User: The target is a DUF2000 domain-containing protein from Xenorhabdus: MNDKKCVLVIDKDLPLGVIANTVAVLTLSLGKAHPELVGNNIKNRDGGEHLGITRIPIPILAGTAREIKEIRAQLQSHVTLIDFSNLAKSTKSYEDYSNMLEAASEDSIEYLGIAVYGDKKIIIKQTGNMKLIR
The starting minibinder is: SEEIEKLMYIDEEDAPEDVKDKLEVLEDRLEELGIDVSDLEVDIDSIEVEKLDEEEVKKILKQIKKEIDAKEGFSGKIIQEGPYDFEVSLTKKN

Computed backbone of the complex, before any changes:
């Protein structure tokens, strides 16, 4: 885990609510793909139980749709990569999303954001020049 | 024509271990561009992370800028937007 890094890259031009939703969807999928990233439950001093949360930082980087697509192409075969696209955003059910994605050419897909998790240096090389969303 | 390449951003929220990793990646990227960083006074791989405070990072980046500037056709730039927020870029003349 110390040799691993996680970052999200989100289209900075999206409305705040869309950015927040995109982050939420991506991190949900990341937690399923890598359940070890979620820590154990913790009892506070009074015995109240707190469900586990992320063990690692998850910086959210500001990018453009173009940059996100380029980073996805470079990293997808080297790290865990989850994407959230216009196809996912525009559909009302997972079945509709699945049908649209199965019919889509890769070049036609536009991404609102990605989550990447894997080797630190590979991820830093592609994302380390990017600023946090502020 | 001139090309600007943003090489690395070191953020106030980076843990010292992450800062070290970023400096190492920055070194690798410079070598890929043909910029020899072997003359740095400090060996980034051997730096103890506890020594990577703002002042030490700034010192290392100034040395890196010097090496970029020494390479014909390149000009380095360090922008500091706060006490610890560093953006490292270069301009390449074609």
């Amino acid at each position: 885990m110390n040799d691993k890094k996680c970052v999200l890259v989100i289209d900075k031009d999206l409305p705040l609510g869309v950015i927040a939703n995109t982050v939420a969807v991506l991190t949900l999928s990341l937690g399923k793909a890598h359940p070890e990233l979620v820590g154990n439950n913790i009892k506070n001093r009074d015995g109240g139980e707190h469900l586990g949360i992320t063990r690692i930082p998850i910086p959210i980087l500001a990018g453009t749709a173009r940059e996100i697509k380029e980073i996805r192409a470079q990293l997808q075969s080297h790290v865990t990569l989850i994407d959230f696209s216009n196809l996912a955003k525009s559909t009302k059910s997972y079945e509709d999303y699945s049908n649209m994605l199965e019919a889509a050419s890769e070049d036609s897909i536009e991404y609102l954001g990605i989550a990447v998790y894997g080797d630190k240096k590979i991820i830093i090389k592609q994302t380390g020049n990017m600023k946090l969303i502020r | 024509s001139e090309e600007i390449e943003k090489l690395m951003y070191i953020d106030e929220e980076d843990a010292p271990e992450d800062v070290k990793d970023k400096l190492e990646v920055l070194e690798d990227r410079l070598e890929e561009l043909g910029i020899d960083v072997s003359d740095l006074e400090v060996d980034i791989d051997s730096i103890e992370v506890e020594k990577l405070d703002e002042e030490e990072v700034k010192k290392i980046l100034k040395q890196i800028k010097k090496e970029i500037d020494a390479k014909e056709g390149f000009s380095g730039k360090i922008i500091q937007e706060g006490p610890y927020d560093f953006e490292v870029s270069l301009t390449k003349k074609n």
Where do they meet?

Reply: Binder strand 1 pairs with a target loop at G128 and N129. Binder helix 1 covers target I124, with acidic side chains meeting target K120, K121 and K125. All structures and outcomes here are computed predictions, with no assay behind them.

Substitutions are always in the binder, and residues numbered above 94 are always the target's. Each mutant is built on and compared with the baseline, the best design so far.

User: Y9, on strand 1, shares a backbone hydrogen bond with G128 and lies against N129 and K131. What does Y9N do?

Reply: Little change is expected, so the baseline stays. Asparagine keeps those contacts, while binder E13 gains contact with L132 and binder D11 loses its salt bridge to R134.

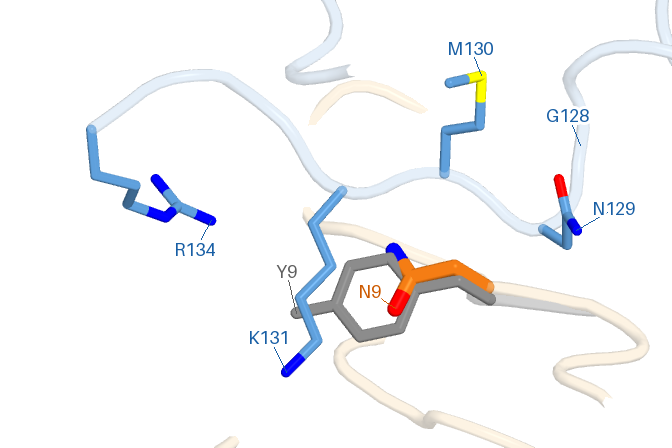
Y9N, old side chain gray and new orange, with target G128 to K131 and R134 in blue. Dashes in these pictures mark polar contacts in a single prediction; the description keeps to bonds found in a majority of the models.

User: D21, on helix 1, forms a salt bridge with K120. What about D21V?

Reply: It is expected to help and becomes the baseline. Valine nestles against K120, K121 and I124, probably suiting the nonpolar surface of isoleucine and the lysine stems. Binder D18 and D28 gain salt bridges to target K5 and K121, respectively.

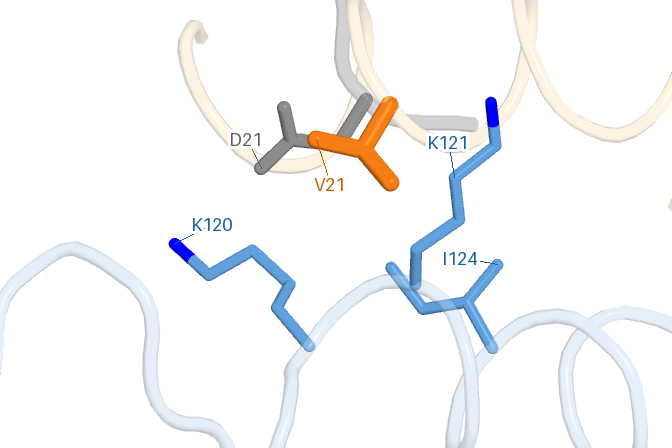
D21V beside target K120, K121 and I124.

User: And M8F+Y9M+D11Y? On strand 1, M8 touches I124 and G128 and Y9 pairs with G128; loop residue D11 bridges to R134.

Reply: Together they are expected to hurt badly. M9 preserves the pairing and Y11 reaches target L61, M130 and L132, but F8 only grazes the target loop. Losing the I124 contact and the R134 bridge may outweigh the gains.

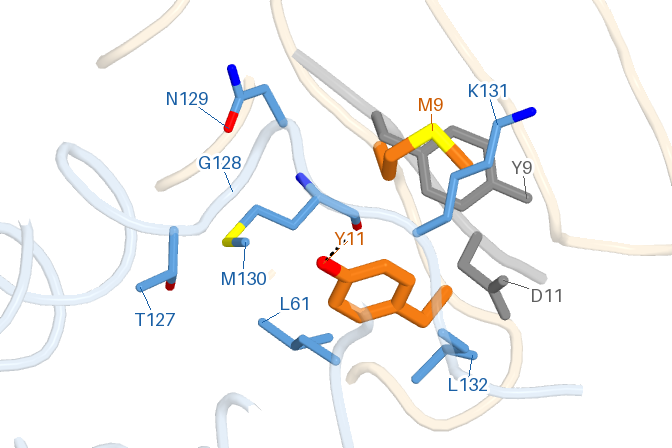
Y9M and D11Y with target L61 and T127 to L132.

User: Y9 still contacts G128, N129 and K131. How does Y9N fare with V21 present?

Reply: Here it is expected to help, and it is kept. N9 holds the G128 backbone bond and N129 contact but leaves K131. The contacts don't explain the gain, which seems to depend on the surrounding sequence.

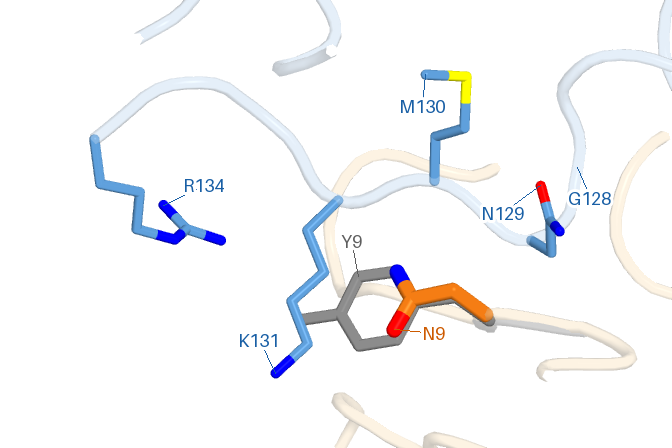
Y9N near target G128 to K131 and R134.

User: K22, on helix 1, rests against I124. What happens with K22A?

Reply: The prediction is that it hurts greatly. Alanine scarcely reaches I124, and binder K6 and E81 lose their bonds to N129 and K131, despite new bonds elsewhere. Lysine's long carbon chain probably helps cover I124.

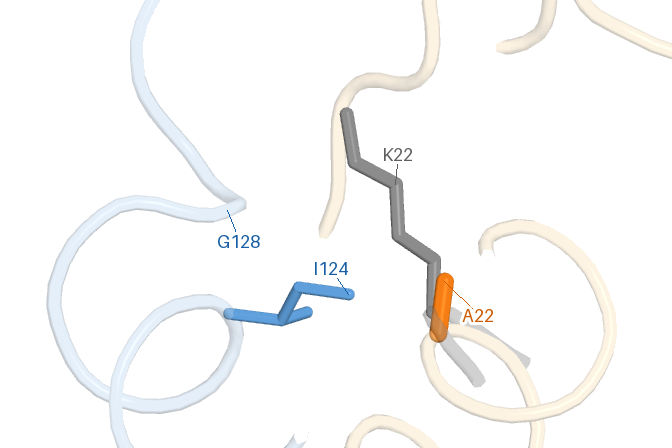
K22A with target I124 and G128.

User: What of M8A+N9V+K22N? M8 and K22 both touch I124, and N9 pairs with G128.

Reply: This mutant is expected to hurt. V9 keeps the pairing, and N22 touches I124 while hydrogen bonding to the G128 backbone. A8 loses I124, a plausible cause that this combination cannot isolate.

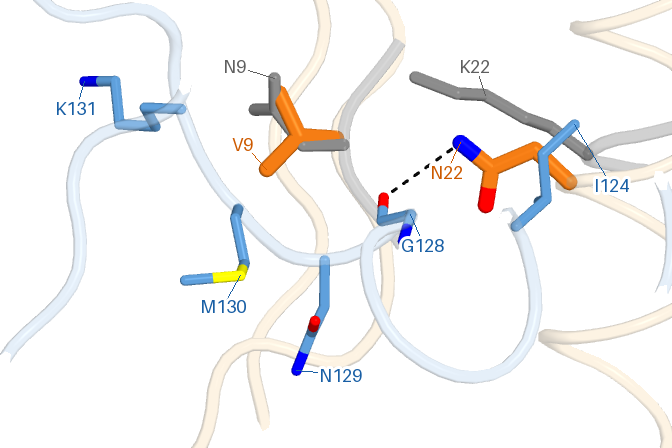
N9V and K22N beside target I124 and G128 to K131.

User: D11 now touches L132, helix residue V25 sits among K121, I124 and K125, and E87 on strand 3 bridges to K131. What about D11I+V25A+E87S?

Reply: Expect it to hurt severely. The binder cannot be placed reliably, so its new contacts are unknown. Shrinking a nonpolar contact while removing acids near a basic surface may be responsible.

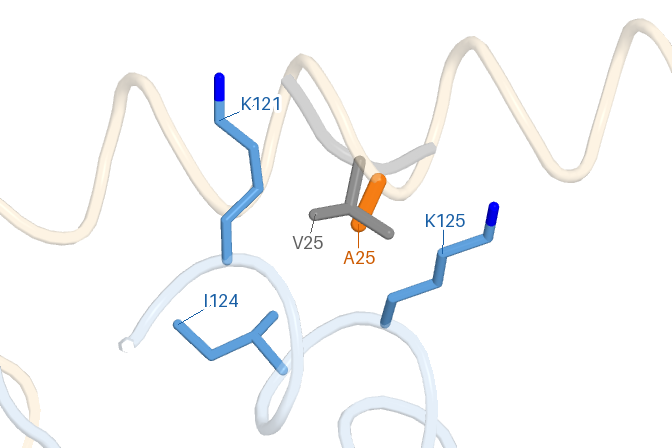
V25A with target K121, I124 and K125.

User: How about M8F alone, replacing the methionine against I124 and G128?

Reply: It is expected to hurt a great deal. Phenylalanine merely brushes N129, and binder N9 loses its backbone pairing with G128, bonding to M130 instead. The rigid ring probably cannot fit where flexible methionine does.

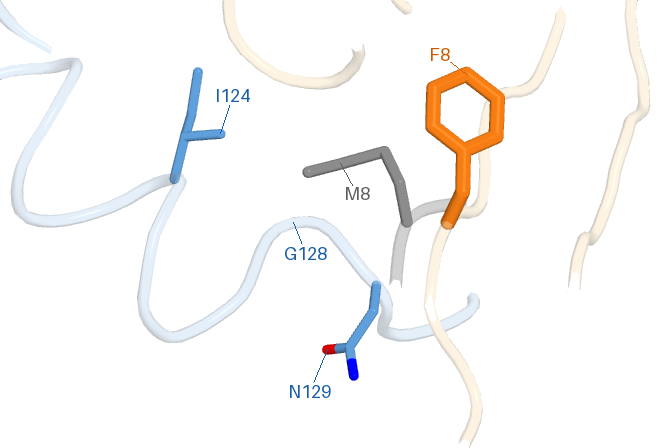
M8F near target I124, G128 and N129.

User: E13, in the loop after strand 1, touches L132. What does E13M do?

Reply: This substitution is expected to help and joins the baseline. Methionine contacts target P59 as well as L132, likely a better match for that nonpolar patch than a charged group. Binder E12 and D14 gain salt bridges to target R134 and K5, and binder R29 bonds to the K125 backbone.

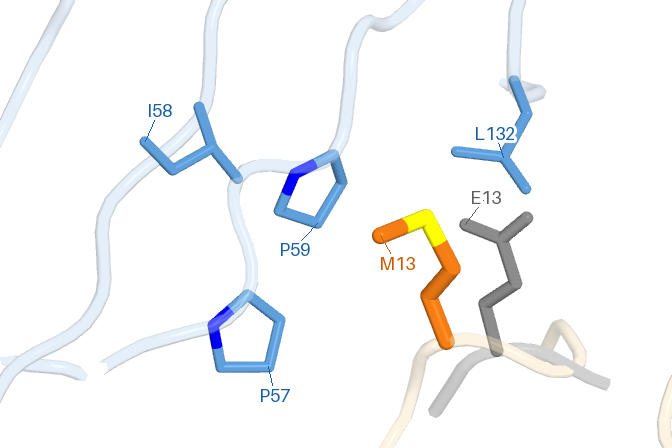
E13M beside target P57, I58, P59 and L132.

User: M8 still lies against I124 and G128. What does M8F do on this baseline?

Reply: Again it is expected to hurt, though less sharply. F8 gives up both contacts and hardly reaches N129, which again suggests a poor fit.

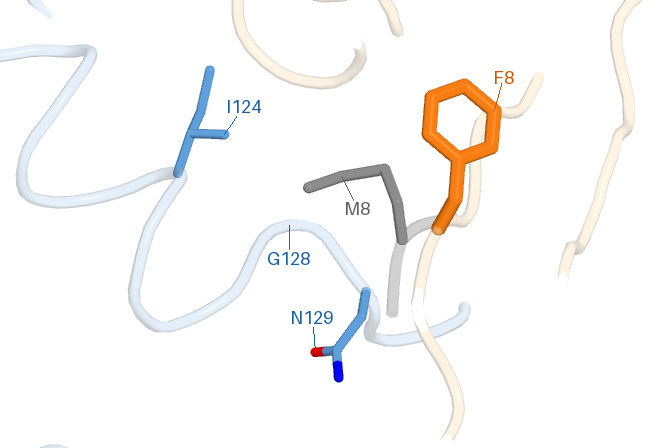
M8F with target I124, G128 and N129.

User: K6, on strand 1, hydrogen bonds through its backbone to N129. And K6R?

Reply: It is expected to be neutral and is not kept. Arginine adds a bond to the N129 backbone and some packing, perhaps offset by its positive charge approaching K131.

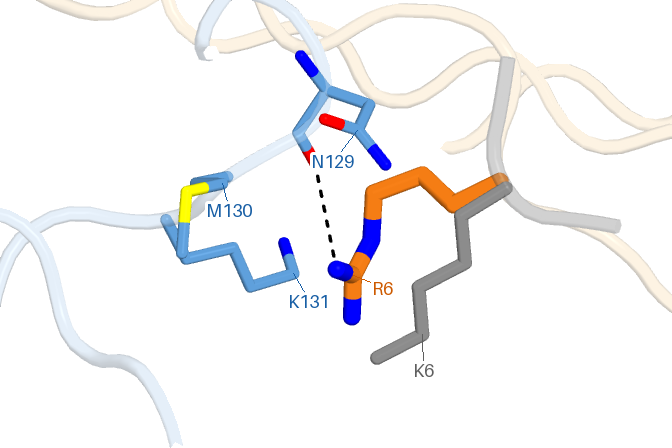
K6R beside target N129, M130 and K131.

User: I60, on binder helix 2, makes no lasting target contact. What about I60T?

Reply: No real difference is predicted, and the baseline stands. Threonine also stays clear of the target, which probably explains it.

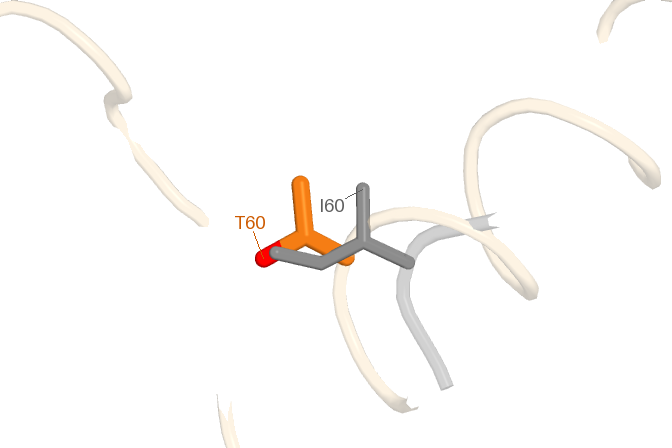
I60T, with no target residue near enough to draw.

User: What about M13E+K22D+V25A? M13 touches target P59 and L132, K22 touches I124, and V25 meets K121, I124 and K125.

Reply: These are expected to hurt heavily, leaving no dependable arrangement of the complex. Each removes nonpolar surface, a likely cause, though their shares cannot be separated.

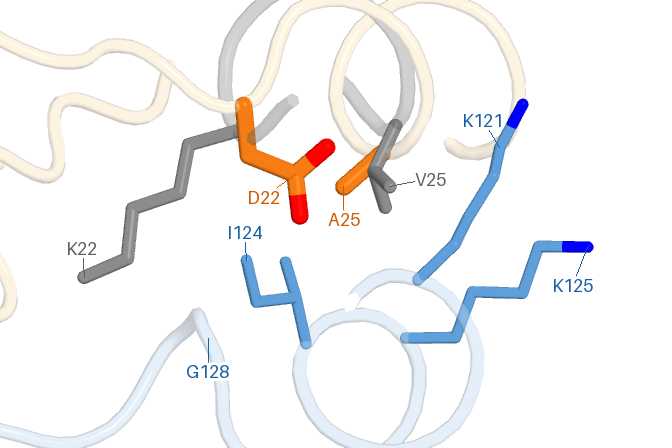
V25A and K22D overlaid on the earlier pose, with target K121, I124, K125 and G128.

User: K6 bonds to N129, E24 on helix 1 skims K121, and E81 on strand 2 bridges to K131. How does K6L+E24T+E81L fare?

Reply: It is expected to hurt substantially. L6 lies against N129 and K131 without the hydrogen bond, T24 remains marginal, and L81 loses contact. The missing polar links to the target loop may account for it.

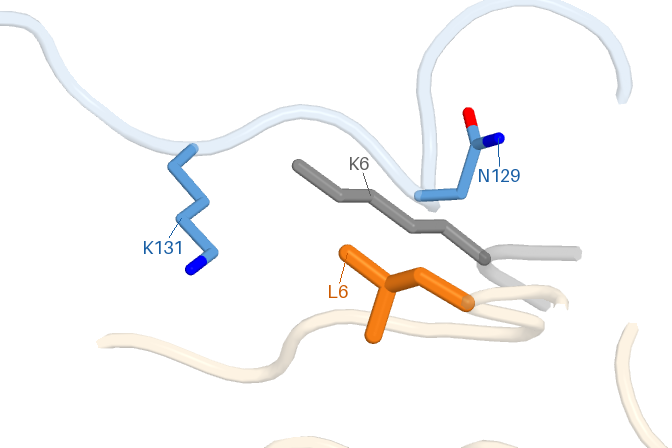
K6L near target N129 and K131.

User: And E12Q+V25I+E87R? Loop residue E12 bridges to R134, V25 contacts K121, I124 and K125, and E87 bridges to K131.

Reply: This combination is predicted to hurt badly. Both bridges vanish, I25 and binder D28 lose K121, and R87 brings positive charge near K131. Poorer charge matching is plausible, though the bulkier isoleucine may contribute.

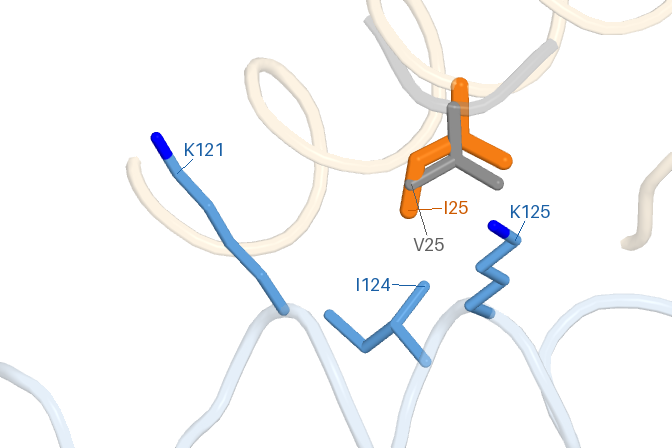
V25I with target K121, I124 and K125.

User: K6 bonds to N129, loop residue A15 has no stable contact, and R29 on helix 1 bonds to the K125 backbone. What does K6R+A15T+R29K do?

Reply: The set is expected to help, and all are carried forward. R6 adds a bond to the N129 backbone and touches K131. T15 brushes target P57 and K120, K29 loses its bond, and binder D18 settles against target K5. K6R alone is neutral, so the gain seems to need at least one of the others.

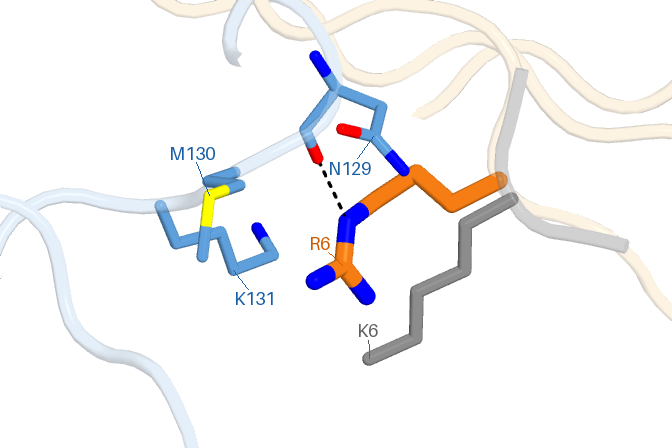
K6R with target N129, M130 and K131.

User: V25 still sits among K121, I124 and K125. What about V25K?

Reply: It is expected to hurt severely, and no trustworthy placement emerges. Lysine likely disrupts the close nonpolar fit while adding positive charge between target lysines.

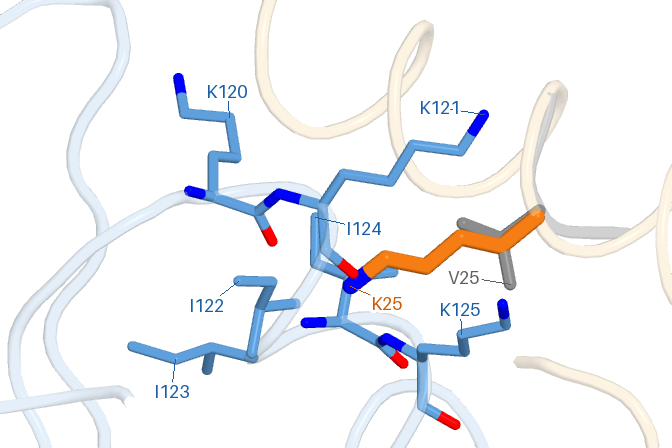
V25K overlaid on the earlier pose, with target K120 to K125.

User: R6 bonds to N129 and touches K131. What happens with R6H?

Reply: It is expected neither to help nor to hurt, so R6 stays. Histidine retains only the bond from its own backbone to N129, suggesting arginine's extra contacts add little.

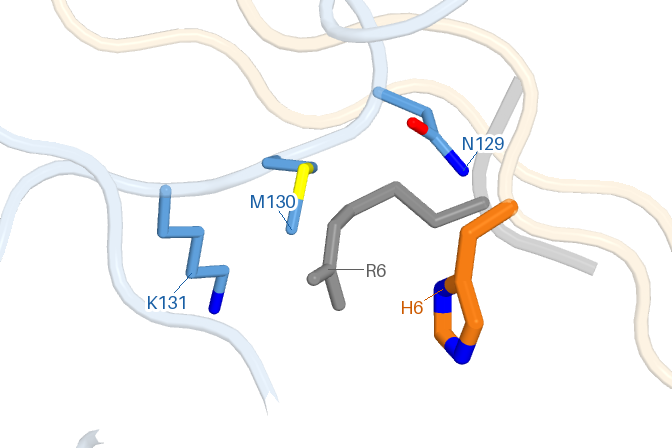
R6H beside target N129, M130 and K131.

User: N9 pairs with G128 and now touches both N129 and K131. And N9T?

Reply: The prediction is essentially unchanged, and N9 remains. Threonine keeps the pairing and adds bonds to the G128 and M130 backbones, perhaps balanced by binder R6 losing its backbone bond to N129 and nearing the like charge of K131.

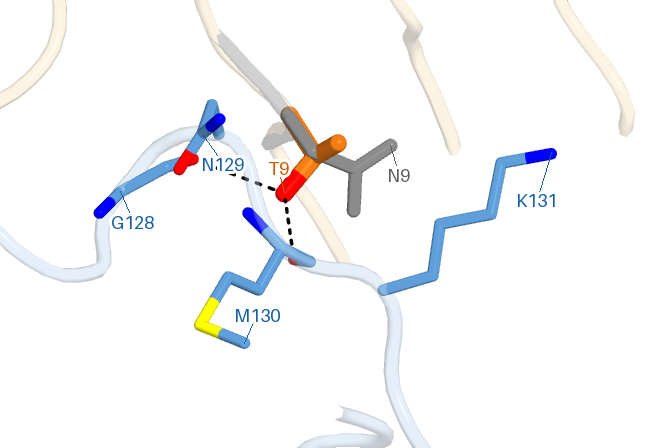
N9T with target G128 to K131.

User: Which design is best overall?

Reply: The one carrying K6R+Y9N+E13M+A15T+D21V+R29K, which is predicted to be far better than the start and has a confidently modelled interface: SEEIERLMNIDEMDTPEDVKVKLEVLEDKLEELGIDVSDLEVDIDSIEVEKLDEEEVKKILKQIKKEIDAKEGFSGKIIQEGPYDFEVSLTKKN

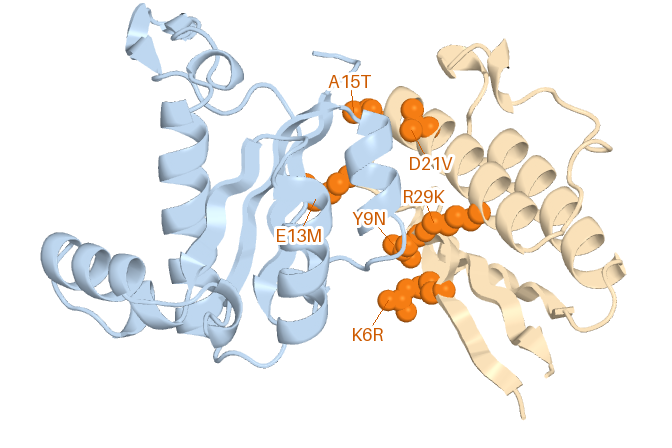
The final complex, target pale blue and binder pale orange, with side chains changed from the start as orange spheres.

User: What does this target want from a binder?

Reply: The predictions favor nonpolar cover for target I124: flexible methionine at binder position 8, valines at 21 and 25, and a side chain at 22 long enough to reach it. They also favor methionine at 13, against target P59 and L132.

Binder strand 1 should keep its backbone pairing with G128, with small polar asparagine or threonine at 9, while position 6 accepts lysine, arginine or histidine. Around this core, binder acids E12, D14, D18, D28, D85 and E87 complement target K5, K120, K121, K131 and R134.

The predictions argue against phenylalanine at 8, alanine at 22 and lysine at 25. Shrinking V25 or removing the acids facing K131 and R134 also looks unfavorable, although that evidence comes only from combined substitutions.